# Minibinder variants against a Campylobacter phage-related protein

Target, a phage-related protein from Campylobacter: MNTYPSYPPIVVGSSRTLRNPTHRSSSDGGYTITRKKWTKPKSSYSLNYPALNAEQFKILRDFFVENQGQAFKFRYPLEDETKICVFSMDDLKADDNMQNHCAVKVEIVEI

Starting binder: SYHYLYGMTKKELVEILIELAEKFENKKIRRLVLENADFYPDDKIALIAYYIAYKEEYDRLQNQ

In silico complex, binder last:
Amino acid sequence: MNTYPSYPPIVVGSSRTLRNPTHRSSSDGGYTITRKKWTKPKSSYSLNYPALNAEQFKILRDFFVENQGQAFKFRYPLEDETKICVFSMDDLKADDNMQNHCAVKVEIVEI
Amino acid sequence: SYHYLYGMTKKELVEILIELAEKFENKKIRRLVLENADFYPDDKIALIAYYIAYKEEYDRLQNQ
Repeated sequence: MNTYPSYPPIVVGSSRTLRNPTHRSSSDGGYTITRKKWTKPKSSYSLNYPALNAEQFKILRDFFVENQGQAFKFRYPLEDETKICVFSMDDLKADDNMQNHCAVKVEIVEI
Repeated sequence: SYHYLYGMTKKELVEILIELAEKFENKKIRRLVLENADFYPDDKIALIAYYIAYKEEYDRLQNQ
């Protein structure tokens, strides 16, 4: 299991979201299940890279290509816990925003 | 309204980024901002982009 790159560092504008599991069944034969499931909410992360040069983008691109569809370790810089995550996006988009730099957003979810 | 940044030197951009970092109450956020300032001292385009991103995040936190 690989570890999400610590370089380039994620920057301001990154965010995290807690996802509550959705209760799935409505066909249990005797009572209404309106309580949240006992499973711990899972984190979702949107990582912001506002200005990467080509070397920095290559690091992210190479990791994305190698680990798309696979679990990897990730520690959000504002948290202490390392979590097991997967990419939640199908494509890695680089928006050219300045000379020889690009903006990138990465979406990952805890599994 | 960020046009003034393009007339600044790399040294001046690093200085204002450090000043901005010190405004954040969260120590982990301050460290993250300072880490990026130390990482890109010779890349004026990155310094400008990161300053804008950090300034907007600071302003967002003040409006919560």

All structures and binding effects here are computed, not measured.

## The binder's helices 3 and 4

Will the target be bound less tightly after p.Lys28Ala + p.Tyr50Ile? Yes, less tightly, the prediction says. In the starting binder, Lys28 forms a salt bridge with target Asp80 and leans on Leu78, while binder Tyr50 covers target Val11 and Pro50. The mutant cannot be placed reliably, so lost charge pairing and lost ring surface are only plausible causes.

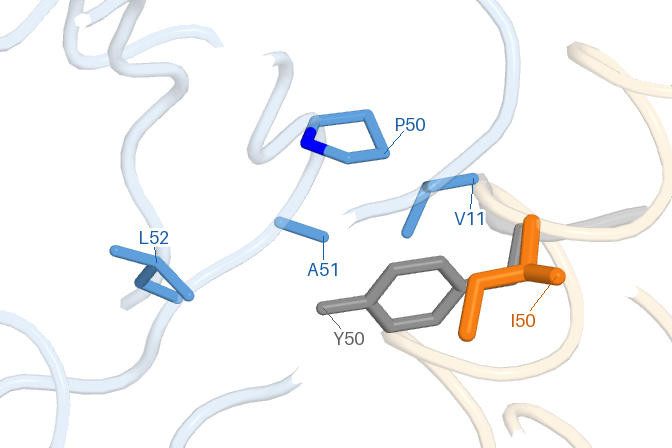
The p.Tyr50Ile edit, with the old side chain gray, the new one orange, and target Val11, Pro50, Ala51 and Leu52 blue. Throughout, dashed lines are the polar contacts of just the one model drawn; the discussion ignores those that don't recur across predictions.

Would p.Ile29Ala + p.Tyr40Leu make the binder better? Probably not; it looks worse. Binder Ile29 originally touches target Leu78, and binder Tyr40 hydrogen-bonds to target Gln56. Alanine has less reach and leucine has no polar group, but the mutant's position on the target is uncertain. The starting design stays.

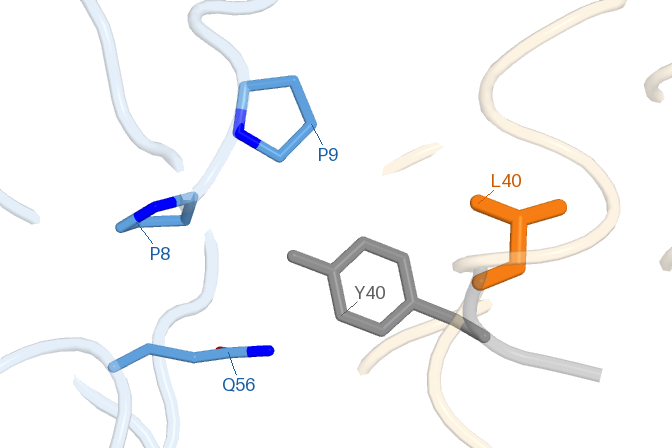
The p.Tyr40Leu edit, overlaid on the earlier design's pose, near target Pro8, Pro9 and Gln56.

Would the p.Leu32Asn + p.Phe39Tyr + p.Tyr40Phe mutant bind less well than the best design so far? No, it is predicted to bind far better, and all three edits carry forward. Where binder Leu32 only grazes target Ile10, Asn32 hydrogen-bonds to the target backbone at Pro9 and Val11. Binder Tyr39 extends its contact from target Tyr7 to Ser6 and Pro8, while binder Phe40 meets target Gln56 without the old hydrogen bond. No single edit can take the credit.

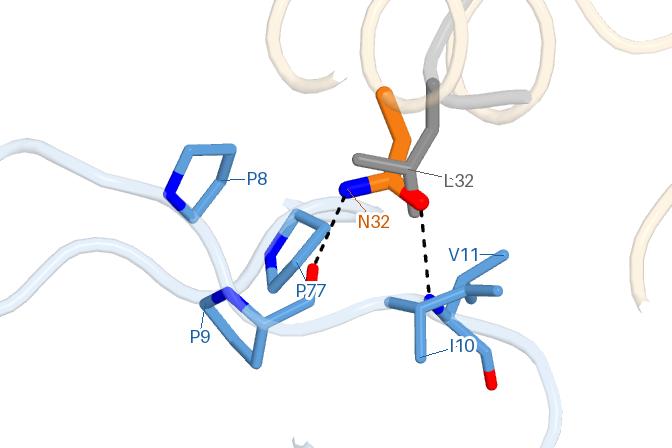
The p.Leu32Asn edit beside target Pro9, Ile10, Val11 and Pro77.

## Helix 3 and the target loops around Pro9 and Pro77

How would p.Arg31Gln + p.Tyr39Ile + p.Phe40His affect complex formation? It is predicted to be about unchanged, and the edits are dropped. Binder Gln31 loses arginine's salt bridge to target Asp80 and its backbone bonds, but also removes a positive charge near target Arg75, which may compensate. In a shifted pose, binder Ile39 touches target Tyr7 and Pro9, and binder His40 hardly reaches target Gln56.

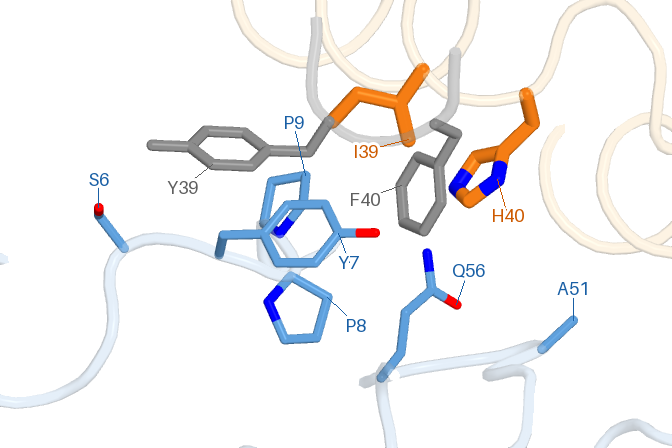
The p.Tyr39Ile + p.Phe40His edits near target Tyr7, Pro9 and Gln56.

What does p.Asn32Leu + p.Tyr54Phe do to affinity for the target? It lowers predicted affinity sharply. Binder Leu32 exchanges asparagine's backbone hydrogen bonds for nonpolar contact with target Val12, Pro77 and Leu78. Binder Phe54 keeps target Val11 and Val12 but loses Ile10. The binder's Arg31 and Glu35 also lose polar contacts, so the cost may be spread across the interface.

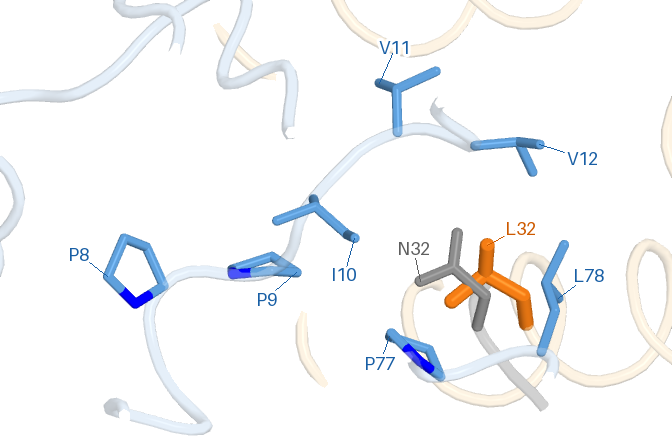
The p.Asn32Leu edit among target Pro9, Val11, Val12, Pro77 and Leu78.

Is p.Arg31Trp + p.Tyr39Leu bad news for binding? Yes, very bad news, as modelled. Binder Trp31 rests on target Pro77, without arginine's salt bridge and backbone bonds, and binder Leu39 touches target Tyr7 and Pro9 instead of Ser6 through Pro8. The Gln31 mutant tolerates similar losses, so tryptophan's bulk or leucine's shape may be the trouble.

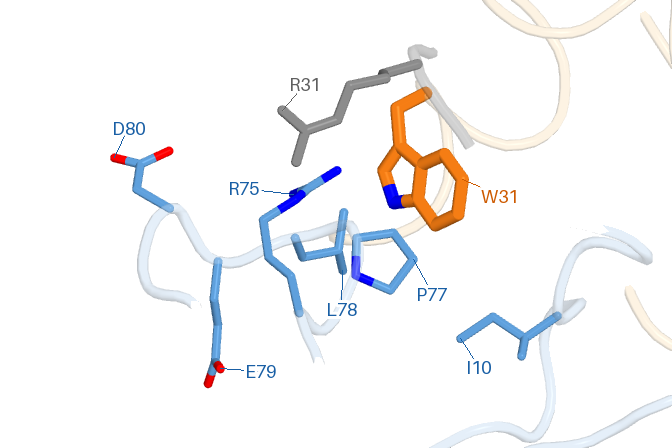
The p.Arg31Trp edit near target Arg75, Pro77, Glu79 and Asp80.

Will the target be bound less tightly after p.Asn32Leu + p.Asn36Ser? No, much more tightly by prediction, and this becomes the best design so far. Binder Leu32 again gives up backbone bonds and settles against target Val12 and Pro77. Binder Ser36 skims target Pro9, whereas Asn36 lies against Pro8, and binder Tyr39 gains target Pro9 and Gln56. Since Leu32 fares badly alongside Asn36 and Phe54, context seems to matter; the smaller serine may let the helix seat differently.

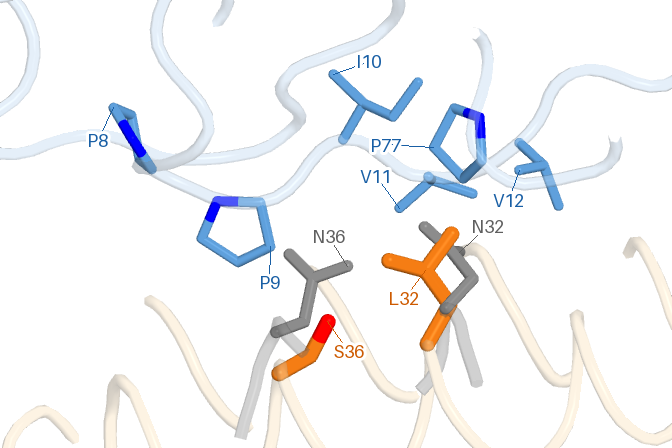
The p.Asn32Leu + p.Asn36Ser edits beside target Pro8, Pro9, Val12 and Pro77.

Would p.Ile29Tyr + p.Leu32Phe make the binder better? Probably not; it looks far worse. Both rings keep the old contacts, with binder Tyr29 adding target Val12 and binder Phe32 adding target Ile10. Yet binder Tyr39 loses target Pro8 and Gln56, suggesting that bulk here disturbs the fit further along the helix.

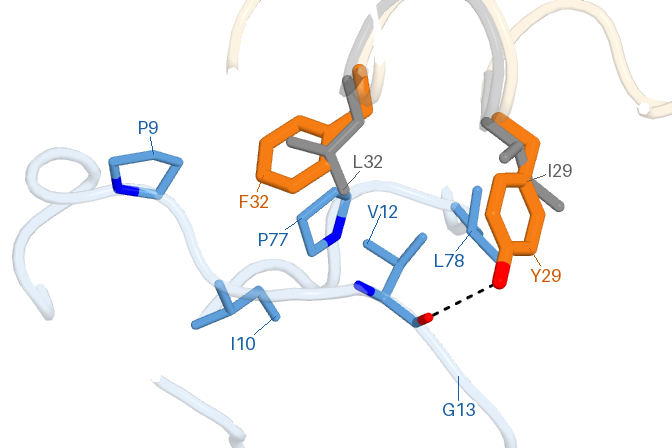
The p.Ile29Tyr + p.Leu32Phe edits near target Ile10, Val12, Pro77 and Leu78.

## Helix 4 and the turn leading into it

Would the p.Glu35Asp + p.Tyr39Phe + p.Tyr50Ile mutant bind less well than the best design so far? Yes, it is expected to bind far less well. Binder Glu35 has no stable partner, but both tyrosines lie against target Pro9, and binder Tyr50 hydrogen-bonds to its backbone. The tyrosine edits are therefore the likelier causes, although no dependable structure of this complex emerges.

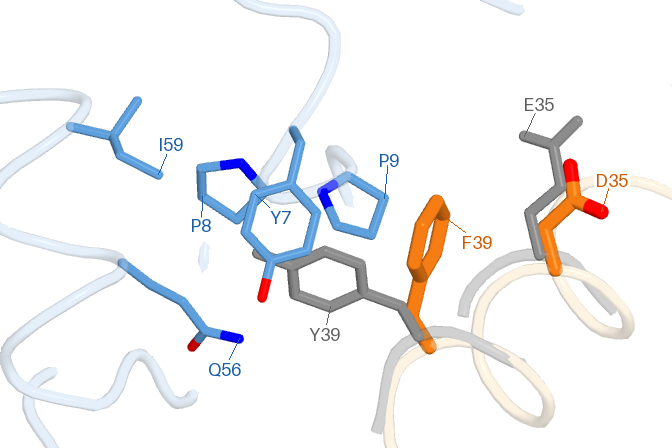
The p.Glu35Asp + p.Tyr39Phe edits with target Tyr7, Pro8, Pro9 and Gln56.

What is the outcome of p.Ala53Val + p.Tyr54Ile for complex formation? It is predicted to be strongly disfavoured. Binder Val53 keeps alanine's partners, target Val11 and Pro50, while binder Ile54 loses tyrosine's bonds to the target backbone at Ile10 and Val12. The binder's Tyr39 and Tyr50 also lose contacts, so two adjacent beta-branched side chains may fit this helix poorly.

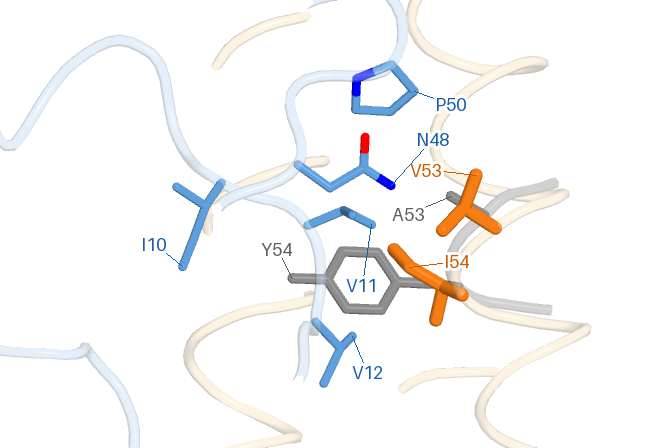
The p.Ala53Val + p.Tyr54Ile edits beside target Ile10, Val11, Val12 and Pro50.

What does p.Asp43Arg + p.Tyr54Phe do to affinity? It lowers computed affinity greatly. Binder Asp43 hydrogen-bonds to target His101, and arginine replaces that short acid with a long, positive side chain. Binder Phe54 lacks the hydroxyl that reaches the target backbone. Without a reliable model of the complex, the cause stays open.

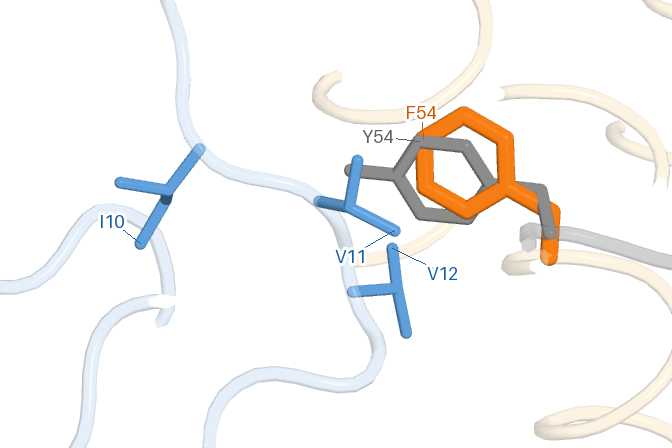
The p.Tyr54Phe edit near target Ile10, Val11 and Val12.

Is p.Leu32Tyr + p.Phe40Trp + p.Tyr50Phe bad news for binding? Yes, the prediction is far worse. Binder Tyr32 gains a backbone bond to target Ile10, but binder Trp40 loses target Pro9 and finds no lasting replacement. Binder Phe50 keeps its packing while losing the bond to the Pro9 backbone. Oversized rings, the missing hydroxyl or both may be responsible.

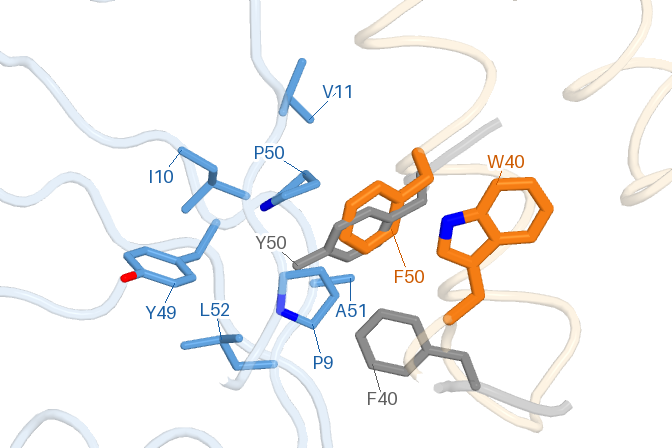
The p.Phe40Trp + p.Tyr50Phe edits around target Pro9, Val11 and Pro50.

Will the target be bound less tightly after p.Lys28Arg + p.Phe40Tyr + p.Pro41Lys? No, about as tightly in the model, and the edits are not kept. Binder Arg28 preserves the salt bridge to target Asp80 and adds a backbone bond to Leu78. Binder Tyr40 touches target Pro9 as phenylalanine does, and position 41 has no steady contact before or after.

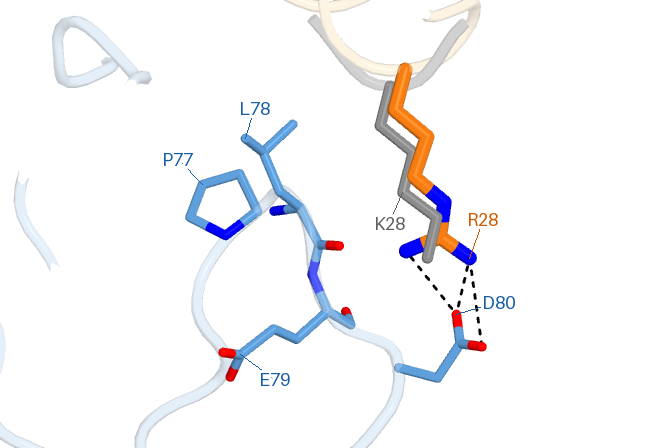
The p.Lys28Arg edit beside target Leu78 and Asp80.

Would p.Tyr39Phe + p.Tyr50Ile make the binder better? Probably not; it looks far worse, even with binder Glu35 intact. Binder Phe39 retains target Tyr7 and Pro9 but loses Pro8 and Gln56. Binder Ile50 loses the bond to target Pro9 and only brushes Val11 and Pro50. At least one of these tyrosines appears important.

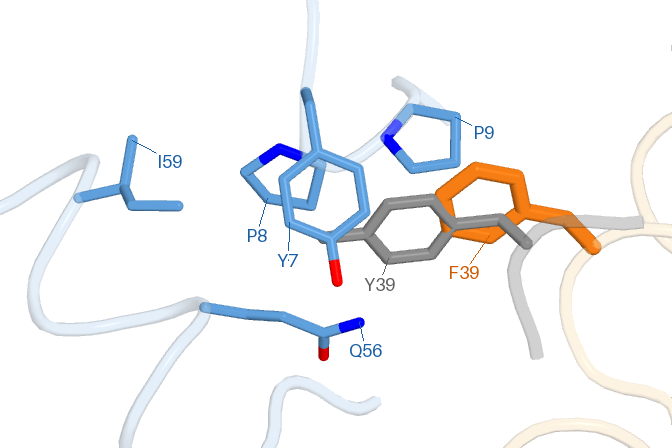
The p.Tyr39Phe edit among target Tyr7, Pro8, Pro9 and Gln56.

Would the p.Pro41Lys + p.Tyr54Phe mutant bind less well than the best design so far? No, it is predicted to bind better, and both edits carry forward. Binder Lys41, like proline, makes no lasting target contact. Binder Phe54 stays on target Val11 but gives up the backbone bonds to Ile10 and Val12. The contacts do not explain the gain, though those bonds seem dispensable here.

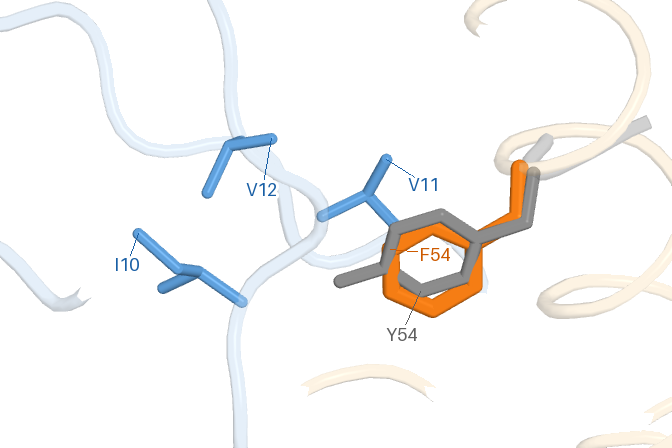
The p.Tyr54Phe edit alongside target Ile10, Val11 and Val12.

## The target stretch from Tyr7 to Gly13

How would p.Ser36Trp + p.Phe40Ile + p.Ala46Val affect complex formation? It is predicted to be strongly disfavoured. Binder Trp36 and Ile40 both still touch target Pro9, and binder Val46, like alanine, makes only glancing contacts. Binder Leu32 loses target Val12, so added bulk at 36 or 46 may unseat the binder.

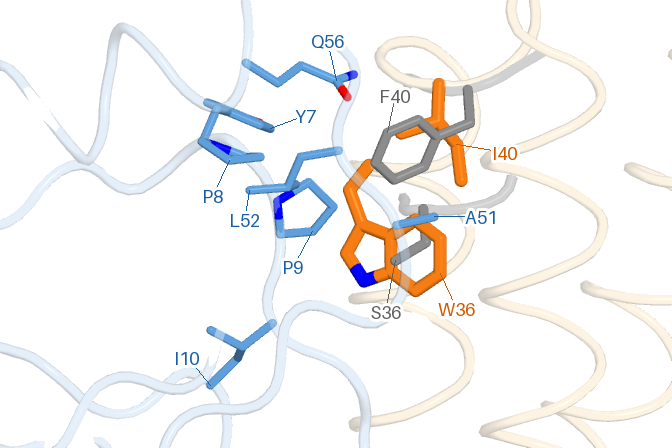
The p.Ser36Trp + p.Phe40Ile edits near target Pro8, Pro9 and Gln56.

What does p.Tyr39Asp + p.Phe40Met do to affinity? It lowers predicted affinity. Binder Asp39 keeps target Tyr7 and Pro9 but loses Pro8 and Gln56, while binder Met40 holds target Pro9 and adds Gln56. A small charged group probably suits this patch of rings poorly.

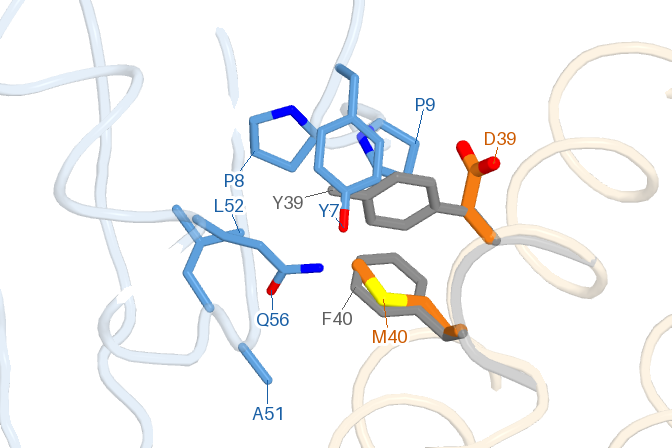
The p.Tyr39Asp + p.Phe40Met edits beside target Tyr7, Pro8, Pro9 and Gln56.

Is p.Leu32Asn + p.Glu57Phe bad news for binding? No, it is predicted to be neither good nor bad, and the best design so far stays. Binder Asn32 trades contact with target Pro77 for backbone bonds to Ile10 and Val12. Binder Phe57 covers target Val12 and Gly13, where glutamate only grazes Val12. Gains and losses may cancel.

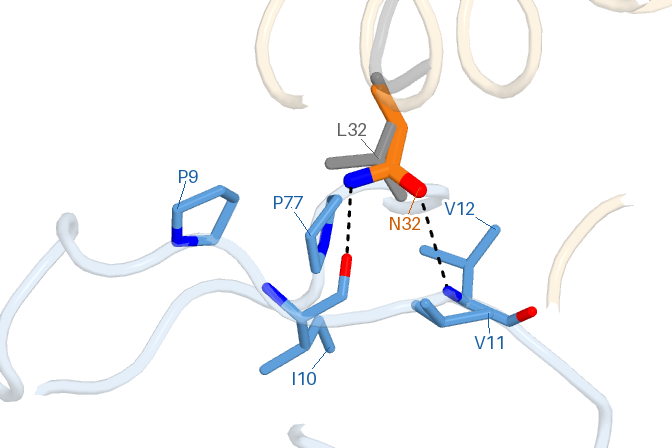
The p.Leu32Asn edit near target Ile10, Val12 and Pro77.

Will the target be bound less tightly after p.Glu25Pro + p.Leu32Phe? Yes, less tightly, as computed. Binder position 25 has no steady partner either way, and binder Phe32 adds target Pro9 and Ile10 to leucine's contacts. The ring may crowd the site, or proline may strain the binder's loop; the contacts cannot settle which.

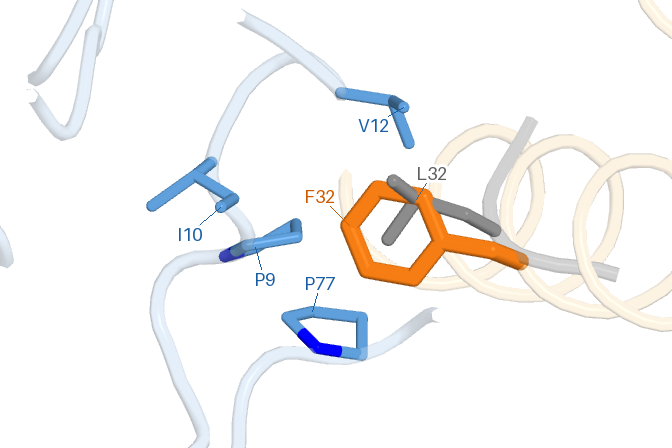
The p.Leu32Phe edit among target Pro9, Ile10, Val12 and Pro77.

## The whole interface

The best design overall carries p.Asn36Ser + p.Phe39Tyr + p.Tyr40Phe + p.Pro41Lys + p.Tyr54Phe. Its interface is confidently modelled, and it is predicted to bind far better than the start.

Final binder: SYHYLYGMTKKELVEILIELAEKFENKKIRRLVLESADYFKDDKIALIAYYIAFKEEYDRLQNQ

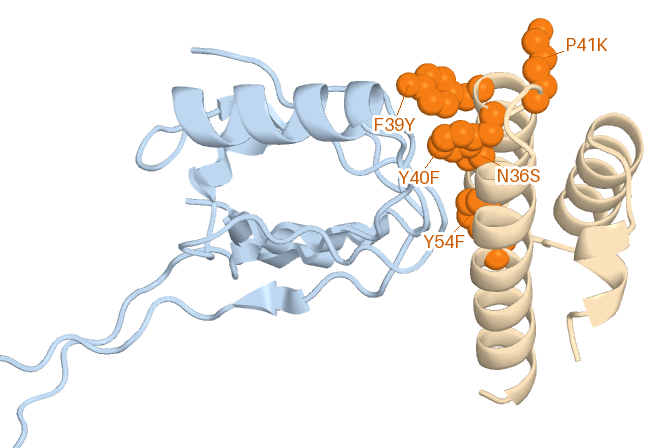
The final complex, with the target pale blue, the binder pale orange and side chains that differ from the start as orange spheres.

The predictions favour a largely nonpolar binder face along target Tyr7 to Val12. Binder Tyr39 and Phe40 gather around target Pro9, with a small serine at 36 beside them. Binder Tyr50 bonds to the Pro9 backbone and covers target Val11 and Pro50, and every mutant replacing it fares worse. Binder Ala53 and Phe54 meet target Val11. Binder position 32 accepts leucine or asparagine, and its preference, like that between phenylalanine and tyrosine at 54, appears to depend on the accompanying edits.

At the edges, the predictions favour lysine or arginine at binder position 28 for target Asp80, binder Ile29 against target Leu78, and binder Asp43 beside target His101. They disfavour mutants with aromatic rings at binder position 32, tryptophan at 31, 36 or 40, aspartate at 39, or beta-branched residues at both 53 and 54. Each of these is tested only alongside other edits, so the individual warnings are inferences.